Client: The target is hydroxymethylglutaryl-CoA reductase from a Nitrospirota bacterium, possibly just one domain of it: MKNIEAGFEFVLENSLAHATITRINKIELDSIEIPLSQIELRGESGSIKAESLNEEIPMPLDKGKAVNIVLSIAQLTGGEHSIKVSVATKEFGELNFQIKDTV
The starting binder is a nanobody: QVQLQESGGGLVQAGGSLRLSCAASGTISNFLLVGWYRQAPGKERELVAGITNAGNTYYADSVKSRFTISRDNAKNTVYLQMNSLKPEDTAVYYCAADTSRTMRADYWGQGTQVTVSS

The predicted pose of the binder on its target:
């Protein structure tokens, strides 16, 4: 995870099985919920705004691939940050991630 | 650190059933996914069945309706009931746990052999 010019980004990598992200249910950064309008998914075939995701317009996340999640927020201070991510997928249903890393 | 221990593998005739167990040394209900992978000779390891931290179940298409995964949180144990077994199900079956940090299994059991004779 790292600060970028557009805000902040982190990565979801998939080593399980083919997955298809149909919705961002919630992202919390340091226990603060990030509005969907400030969340973008960047995958191999392009970028999709979180609020545009649905079952007809999903983000694929094939086994062995990754998706960058970009948050349009002020850059974070140095140190450890905690991210909770809830997504809906066709194959696994709801997946709930907890990510801690240092900026 | 979590340790995972499989049991219940063996030799069975086609059409038969086996029940695999995976005992964990600690709490597993909060992991992104806990479940079963298999690897047949000459093939890549594949996720066969799993339970997510949201309580959803996953099954590979090749085992849907024949295999059932379940979890006993009080015993920190995951089970795989395998029915209507086919020779194609012959593989080493691994219990594995994916922590909530990535979509990657971080902890693995030693594996248990399942052999289905025709």
């Amino acid at each position: 995870m790292k600060n970028i010019e557009a805000g902040f980004e982190f990565v979801l990598e998939n080593s399980l099985a083919h997955a298809t992200i149909t919705r961002i249910n919630k992202i919390e950064l340091d226990s603060i919920e990030i509005p969907l309008s400030q969340i973008e998914l960047r995958g191999e075939s392009g970028s999709i705004k979180a609020e545009s995701l649905n079952e007809e317009i999903p983000m694929p996340l094939d086994k062995g691939k990754a998706v960058n999640i970009v948050l349009s927020i002020a850059q974070l201070t140095g140190g450890e940050h905690s991210i909770k991510v809830s997504v809906a997928t066709k194959e696994f249903g709801e997946l709930n991630f907890q990510i801690k890393d240092t900026v | 650190q979590v340790q995972l221990q499989e049991s219940g593998g063996g030799l069975v005739q086609a059409g038969g059933s086996l029940r695999l167990s995976c005992a964990a040394s600690g709490t597993i209900s909060n992991f992104l996914l806990v479940g079963w992978y298999r690897q047949a000779p000459g093939k890549e390891r594949e996720l066969v069945a799993g339970i997510t931290n949201a309580g959803n179940t996953y099954y590979a298409d090749s085992v849907k309706s024949r295999f059932t995964i379940s979890r006993d949180n009080a015993k920190n144990t995951v089970y795989l009931q395998m029915n209507s077994l086919k020779p194609e199900d012959t593989a080493v079956y691994y219990c594995a746990a994916d922590t909530s940090r990535t979509m990657r299994a971080d902890y693995w059991g030693q594996g248990t052999q399942v052999t289905v004779s025709s």
How does it sit on the target?

Consultant: Everything said here about binding comes from computed structures; none of it is measured. Residues are counted straight along each chain, so nanobody numbers may differ from the usual schemes. In the model, the binder covers two neighbouring stretches of the target, E13 to A17 and E91 to I99. From CDR1, L32 lies against target L95, N96 and F97, while L33 meets F92, as does framework L47. In CDR2, T52 rests on L95, A54 on E94 and Y58 on E91 and F92. The side chains of N53 and N56 hydrogen-bond to the backbone of N96 and E94. In CDR3, S100 and R101 pair backbone to backbone with Q98, and M103 does so with E13 and S15. The M103 side chain also reaches N14, L16, L95 and F97, and R104 sits against S15.

Client: Round one makes three swaps in that design: N30→S, N56→G and R101→S. Are they expected to be affinity-enhancing or affinity-reducing?

Consultant: Expected to be neither; the prediction comes out about level, so the starting design remains the parent. N30 has no steady contact before or after. N56 gives up its hydrogen bond to E94 and its contact with G93, since glycine has no side chain to make them, and G56 only grazes F92. S101 now rests on I99, but the backbone pairing with Q98 is gone at both 100 and 101. The contacts don't explain why these losses cost so little.

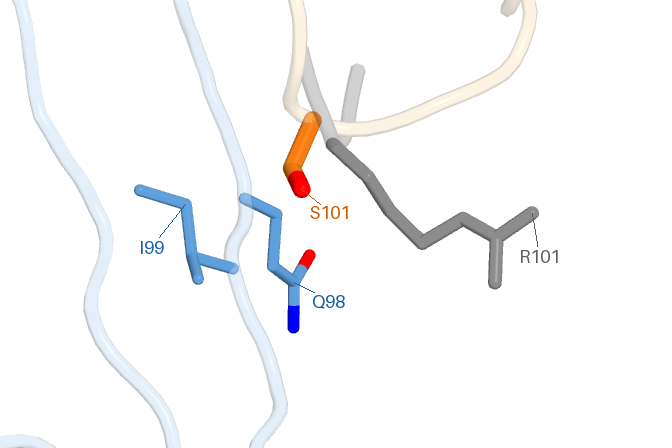
R101→S near target residues Q98 and I99, with the old side chain in gray, the new one in orange and the target in blue. Throughout, dashed lines are the polar contacts of just the one model drawn; some don't hold up in repeat predictions, and the text doesn't count them.

Client: Round two swaps M103→L in CDR3. Tell me if that compromises binding.

Consultant: Yes, binding is predicted to be badly compromised, and the parent stays. M103 is the binder's busiest CDR3 residue, lying among target N14, L16, L95 and F97. With leucine there, the model finds no placement it can trust, so there are no new contacts to read. Both side chains are greasy, but leucine is shorter and branched, and that difference in shape may be what the site resists.

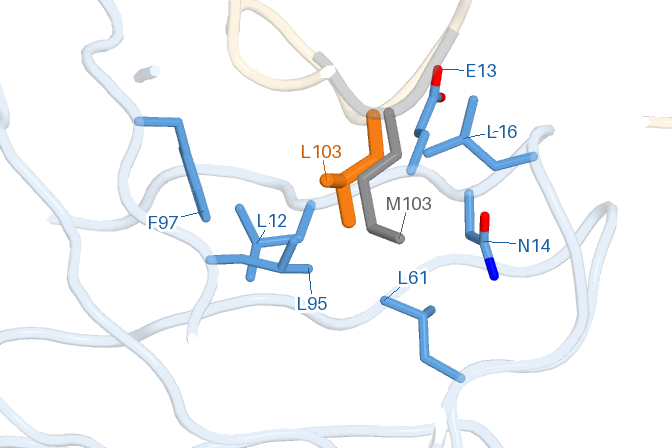
M103→L, drawn with target residues L12, E13, N14, L16, L61, L95 and F97.

Client: Next door, round three swaps R104→I. Choose one label: beneficial, detrimental or neutral.

Consultant: Detrimental, and heavily so in the prediction; the parent is unchanged. R104 lies against target S15. Isoleucine removes the positive charge and offers that polar serine only a greasy surface, a plausible reason for the loss. The binder's position can no longer be predicted with confidence.

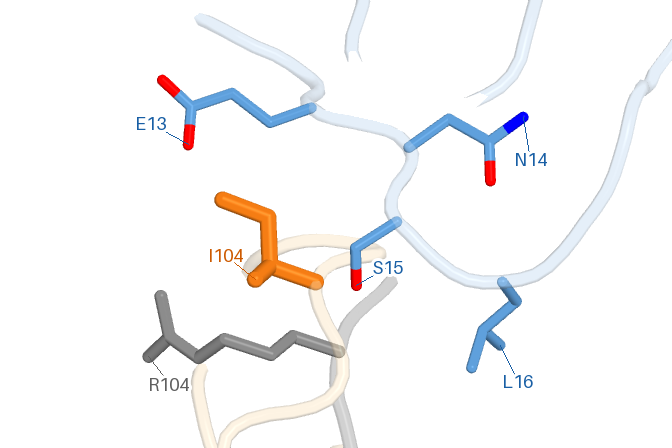
R104→I beside target residues E13, N14, S15 and L16.

Client: Round four moves to CDR2 with T52→V. Is it a gain-of-affinity substitution?

Consultant: Yes, affinity is predicted to improve, and the V52 design becomes the parent. T52 touches only L95, while V52 lies against both F92 and L95. Valine has no hydroxyl, so it probably suits these two greasy neighbours better. Other contacts shift as well. The Y37 side chain gains a hydrogen bond to the backbone of L16, and L47 reaches A17. In exchange, N53 and N56 lose their hydrogen bonds and L32 loosens from F97.

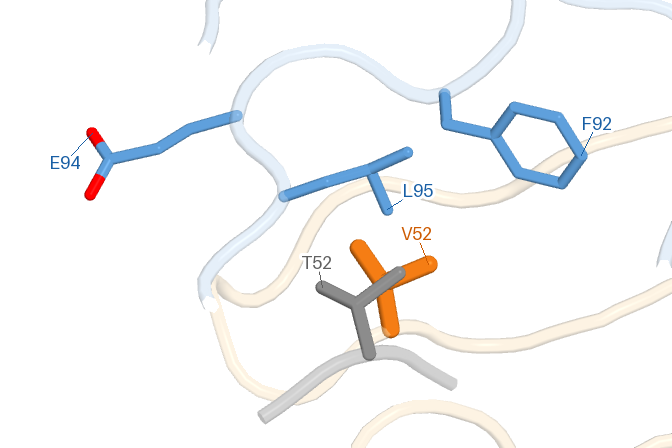
T52→V with target residues F92, E94 and L95.

Client: On that new parent, round five pairs T102→I with M103→V. Is the pair deleterious to binding of the target?

Consultant: Yes, strongly deleterious by the prediction, so the V52 parent stands. T102 makes only light contact with E13 and Q98, whereas M103 still fills the space around N14, L16, L95 and F97 and pairs with the backbone of S15. The model cannot place the double variant reliably. Valine is smaller than methionine and may leave that space underfilled, but the pair doesn't show which swap does the harm.

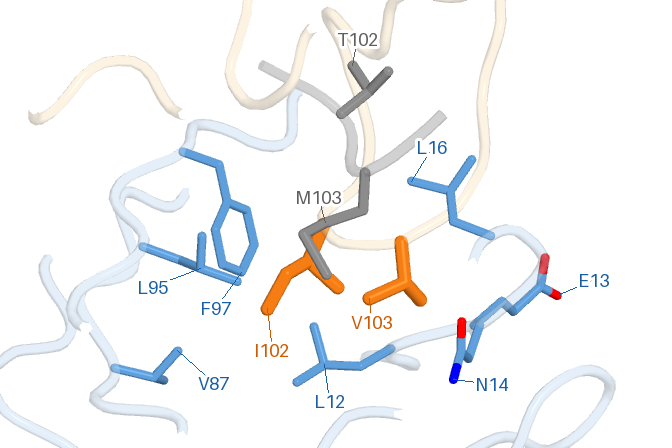
M103→V and T102→I, with target residues L12, E13, N14, L16, V87, L95 and F97.

Client: Round six puts a charge in CDR2, Y58→K. Is it expected to be affinity-enhancing or affinity-reducing?

Consultant: Expected to be reducing, by a wide margin; the parent holds. Y58 lies across target A17, E91 and F92. Lysine could in principle attract the acidic E91, yet no dependable pose emerges. It lacks the aromatic ring that tyrosine sets against F92, which is a likely part of the cost.

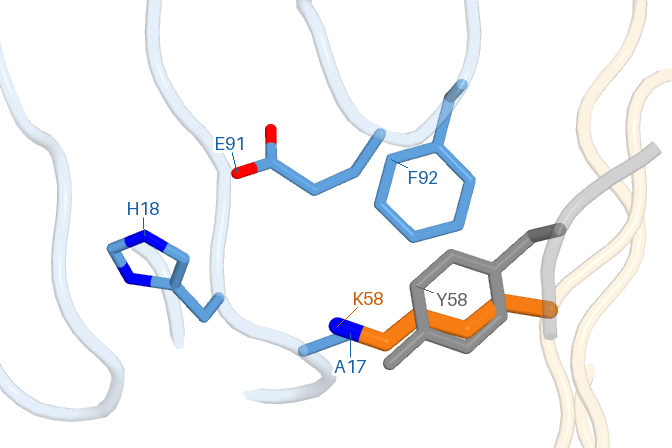
Y58→K near target residues A17, H18, E91 and F92.

Client: Round seven is S100→P in CDR3. Does it compromise binding?

Consultant: It does, severely, according to the prediction, and the parent is kept. S100 works through its backbone, which hydrogen-bonds to Q98. Proline makes the chain more rigid, and this loop, with its present neighbours, may not tolerate that. The model gives no pose firm enough to show what replaces the bond.

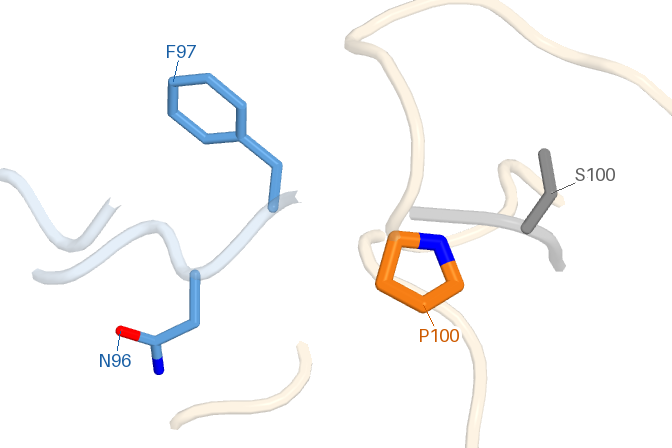
S100→P laid onto the earlier design's pose, with target residues N96 and F97.

Client: Round eight swaps D98→T, also in CDR3. Which label fits: beneficial, detrimental or neutral?

Consultant: Detrimental, again by a large predicted margin, and the parent remains. D98 only brushes target L16, so little direct contact is at stake. The swap removes a negative charge, but the contacts don't explain why the predicted pose falls apart.

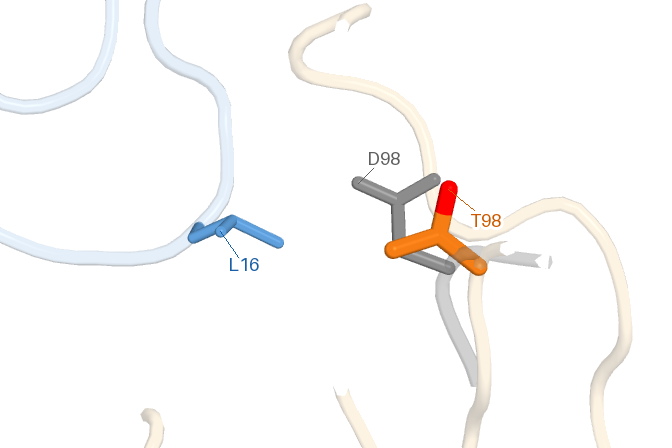
D98→T laid onto the earlier design's pose, beside target residue L16.

Client: Round nine makes two conservative swaps, Y58→F and R101→K. Does affinity gain from them?

Consultant: No, affinity is predicted to drop sharply, and the parent doesn't change. Phenylalanine keeps the ring that faces A17, E91 and F92 and loses only the hydroxyl. Lysine keeps the positive charge at 101, where the parent's contact with Q98 runs through the backbone. Even so, the model commits to no pose. The missing hydroxyl may matter, but the two swaps are not separated.

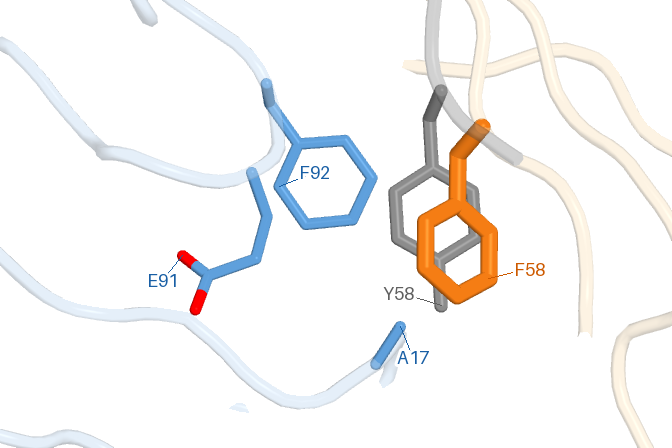
Y58→F with target residues A17, E91 and F92.

Client: Round ten tries R101→S by itself on the V52 parent. Is it deleterious to binding of the target?

Consultant: Yes, markedly deleterious by the prediction, so the parent stays. Here the model does give a pose to compare. S101 rests on I99 but loses the backbone pairing with Q98, and S100 loses its own bond there too. Y37 lets go of L16, and M103 moves off F97. L32 regains F97 and N53 regains its hydrogen bond to N96, which evidently doesn't make up the difference. Losing the hold on Q98 is a reasonable suspect, though similar losses cost little in round one, so the effect seems to depend on the rest of the binder.

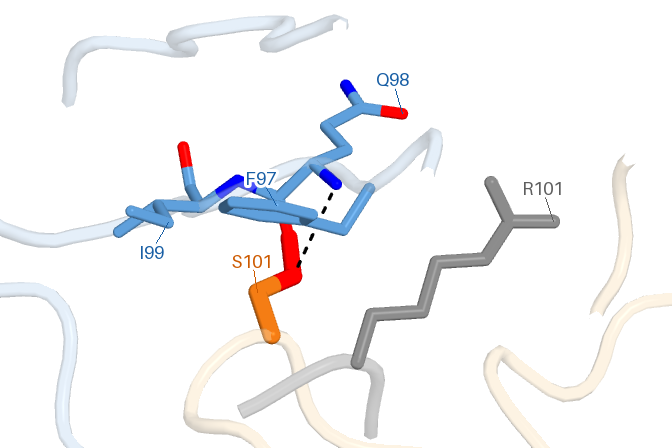
R101→S near target residues F97, Q98 and I99, with the old binder laid onto the new pose.

Client: Round eleven returns to the methionine with M103→F. Is that expected to be affinity-enhancing or affinity-reducing?

Consultant: Expected to be reducing, and strongly; the parent is retained. Phenylalanine is greasy enough for L16, L95 and F97, but its ring is broad and stiff where methionine is slim and flexible. That may be why no convincing pose appears. Leucine alone, valine in a pair and now phenylalanine all fare badly at 103.

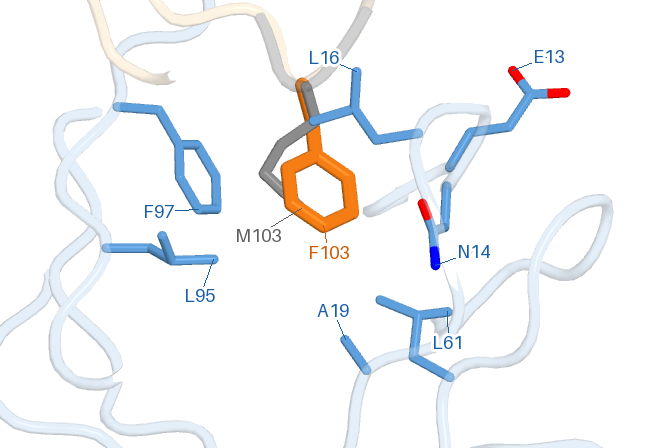
M103→F among target residues E13, N14, L16, A19, L61, L95 and F97.

Client: Round twelve enlarges a small CDR2 residue, A54→L. Tell me if binding is compromised.

Consultant: Yes, the prediction has it heavily compromised, and the parent carries on. A54 sits closely against target E94. Leucine is much bulkier and brings only grease to an acidic residue, so crowding is a fair guess. The model offers no reliable pose to confirm it.

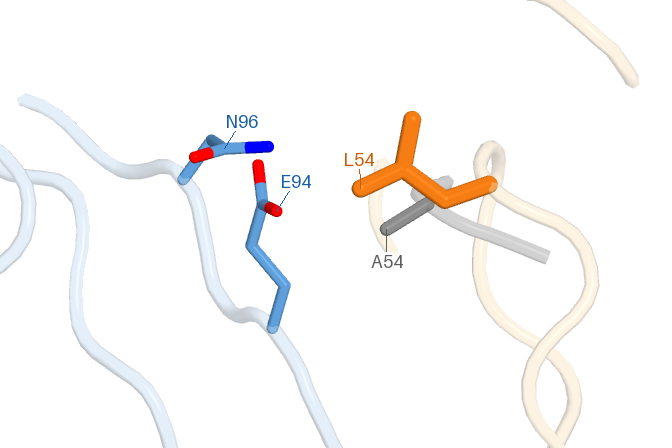
A54→L laid onto the earlier design's pose, with target residues E94 and N96.

Client: Round thirteen is a small trim, T102→S. Beneficial, detrimental or neutral?

Consultant: Detrimental, though the predicted loss is less drastic than in many earlier rounds. The parent keeps its place. T102 lightly touches E13 and Q98; S102 keeps the touch on E13 and loses the one on Q98. Serine keeps the hydroxyl but lacks threonine's methyl group, and that lost bulk may account for the difference.

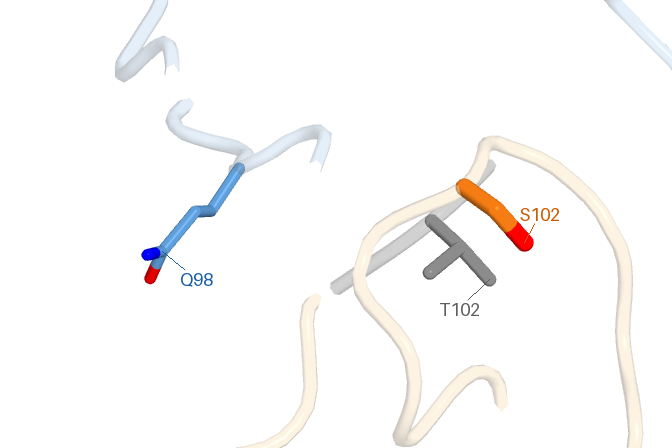
T102→S beside target residue Q98.

Client: Round fourteen swaps L32→T in CDR1. Is it a gain-of-affinity substitution?

Consultant: No, it is predicted to reduce affinity by a large amount, leaving the parent as it is. In this parent L32 makes only light contact with L16, L95, N96 and F97, but three of those four are greasy. Threonine is smaller and more polar, probably a poorer match. The model no longer settles on a binding position.

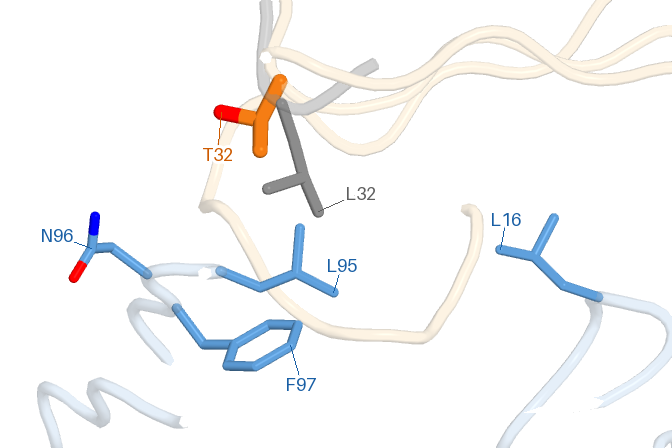
L32→T with target residues L16, L95, N96 and F97.

Client: Round fifteen combines A54→G, D98→T and S100→P. Is the set deleterious to binding?

Consultant: No, the prediction calls it advantageous, and this triple variant is the new parent. G54 pairs with E94 backbone to backbone, where A54 only rested against it. T98 brushes L16 much as D98 did. P100 lies on F97 and Q98 and still pairs with Q98 through the backbone. N53 regains its hydrogen bond to N96 and L32 its contact with F97, while Y37 and R101 lose their hydrogen bonds. D98→T and S100→P each failed alone in the previous parent, so they seem to need the right company. A54→G is never tried alone, so it can't be given the credit.

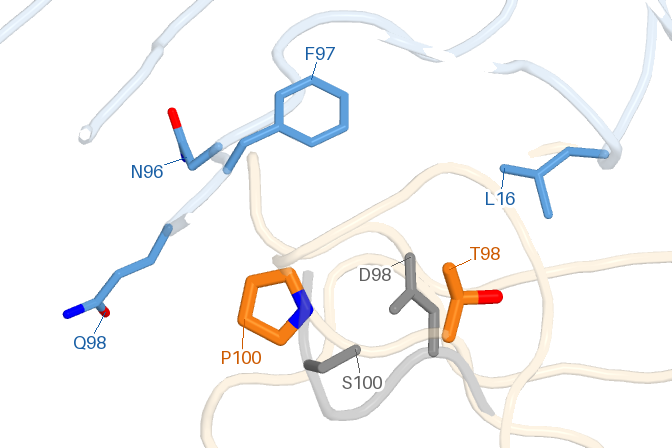
S100→P and D98→T near target residues L16, N96, F97 and Q98, with the old binder laid onto the new pose.

Client: Round sixteen tests leucine at 54 again, now as G54→L. Is it expected to be affinity-enhancing or affinity-reducing?

Consultant: Expected to be reducing, by a wide margin; the parent with G54 stays. L54 leans on E94 but loses the backbone pairing with it. N53 also loses its hydrogen bond and contact with N96, and L32 moves off N96. Leucine's bulk probably disturbs this closely fitted stretch, in line with its failure in round twelve.

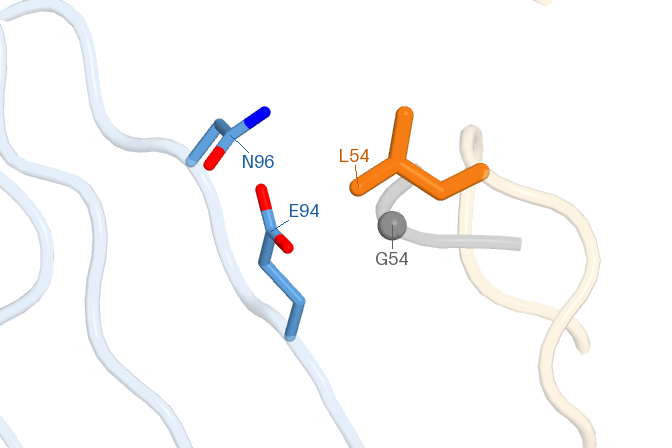
G54→L with target residues E94 and N96.

Client: Round seventeen pairs T99→P with R101→S. Does that compromise binding?

Consultant: It doesn't; it is predicted to strengthen it, and the double variant becomes the parent. Neither T99 nor P99 holds steady contact with the target. R101 already touches F97, Q98 and I99 only lightly in this parent, so serine gives up little by lightly touching Q98 and I99. Elsewhere, T98 settles on L16 and M103 reaches L61, while P100 leaves F97 and M103 leaves L95. A stiffer loop with proline at 99 may help, but the pair doesn't separate the two contributions.

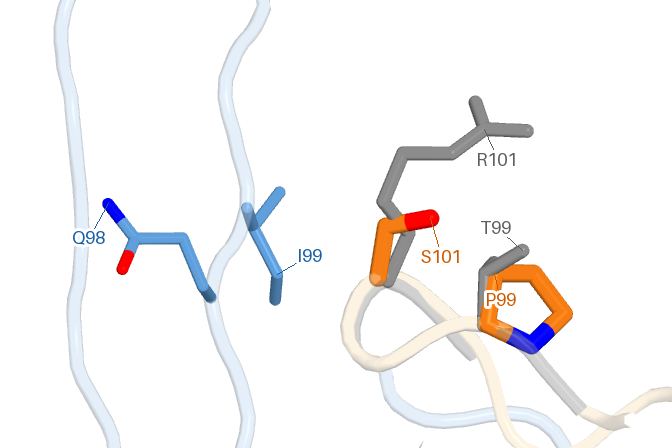
R101→S and T99→P near target residues Q98 and I99.

Client: Round eighteen pairs V52→I with T102→D. Which label: beneficial, detrimental or neutral?

Consultant: Detrimental, with a large predicted loss, so the parent from round seventeen is kept. I52 stays on F92 but loses L95. D102 moves from a light touch on F97 to one on E13, and two acidic side chains close together are a plausible source of strain. G54 also loses its pairing with E94, and T98 its contact with L16. Which swap starts this is not resolved.

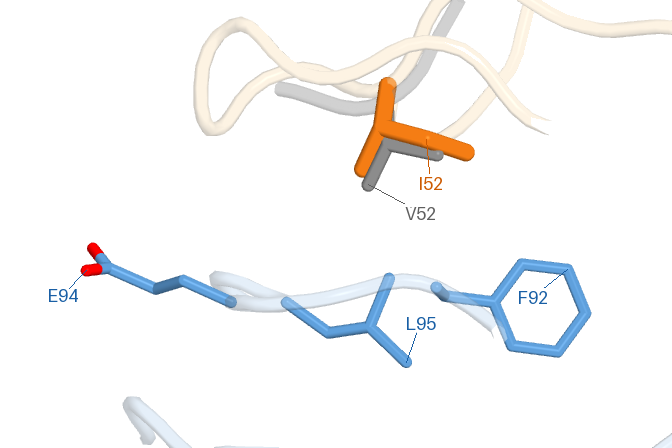
V52→I with target residues F92, E94 and L95.

Client: Which design comes out best overall?

Consultant: The parent from round seventeen, predicted to be far better than the start and modelled with a confident interface. It carries T52→V, A54→G, D98→T, T99→P, S100→P and R101→S: QVQLQESGGGLVQAGGSLRLSCAASGTISNFLLVGWYRQAPGKERELVAGIVNGGNTYYADSVKSRFTISRDNAKNTVYLQMNSLKPEDTAVYYCAATPPSTMRADYWGQGTQVTVSS

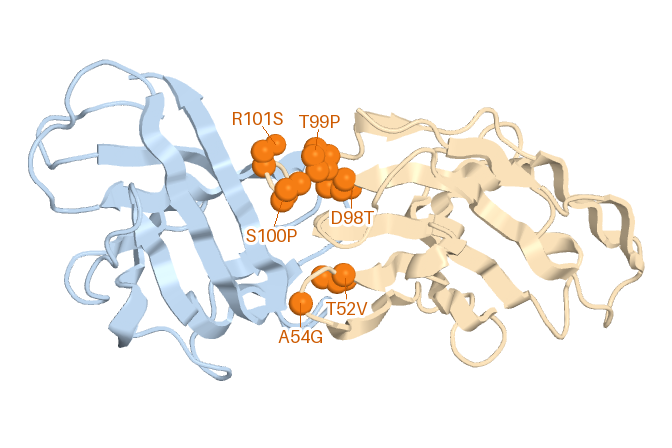
The whole final complex, with the target in pale blue, the binder in pale orange and the side chains that differ from the start as orange spheres.

Client: What does this target want from a binder?

Consultant: The predictions favor a greasy centre with small, well-placed backbone contacts around it. Position 103 wants methionine, which reaches N14, L16, L61 and F97; leucine and phenylalanine each fail there, and valine fails in a pair. Position 52 favors valine over threonine against F92 and L95, and isoleucine looks doubtful, though it was only tried alongside T102→D. Leucine at 32 suits L95 and F97, and threonine doesn't replace it. L33 and L47 also meet F92, but no swap tests them.

Position 58 favors tyrosine beside E91 and F92. Lysine fails, and phenylalanine fails in a pair. Position 54 should stay small, because leucine is costly in both parents tried; glycine pairs with the backbone of E94, though its own benefit is not isolated. N53 is worth keeping for its hydrogen bond to N96. Keep R104 against S15, and threonine at 102, where even serine is predicted to be worse.

The stretch from 98 to 101 is best designed as a unit. Threonine at 98, proline at 100 and serine at 101 each look harmful alone in one parent, yet all appear in the best design. The predictions therefore advise against bulk at 54, reshaping 103 or judging a CDR3 swap from a single background.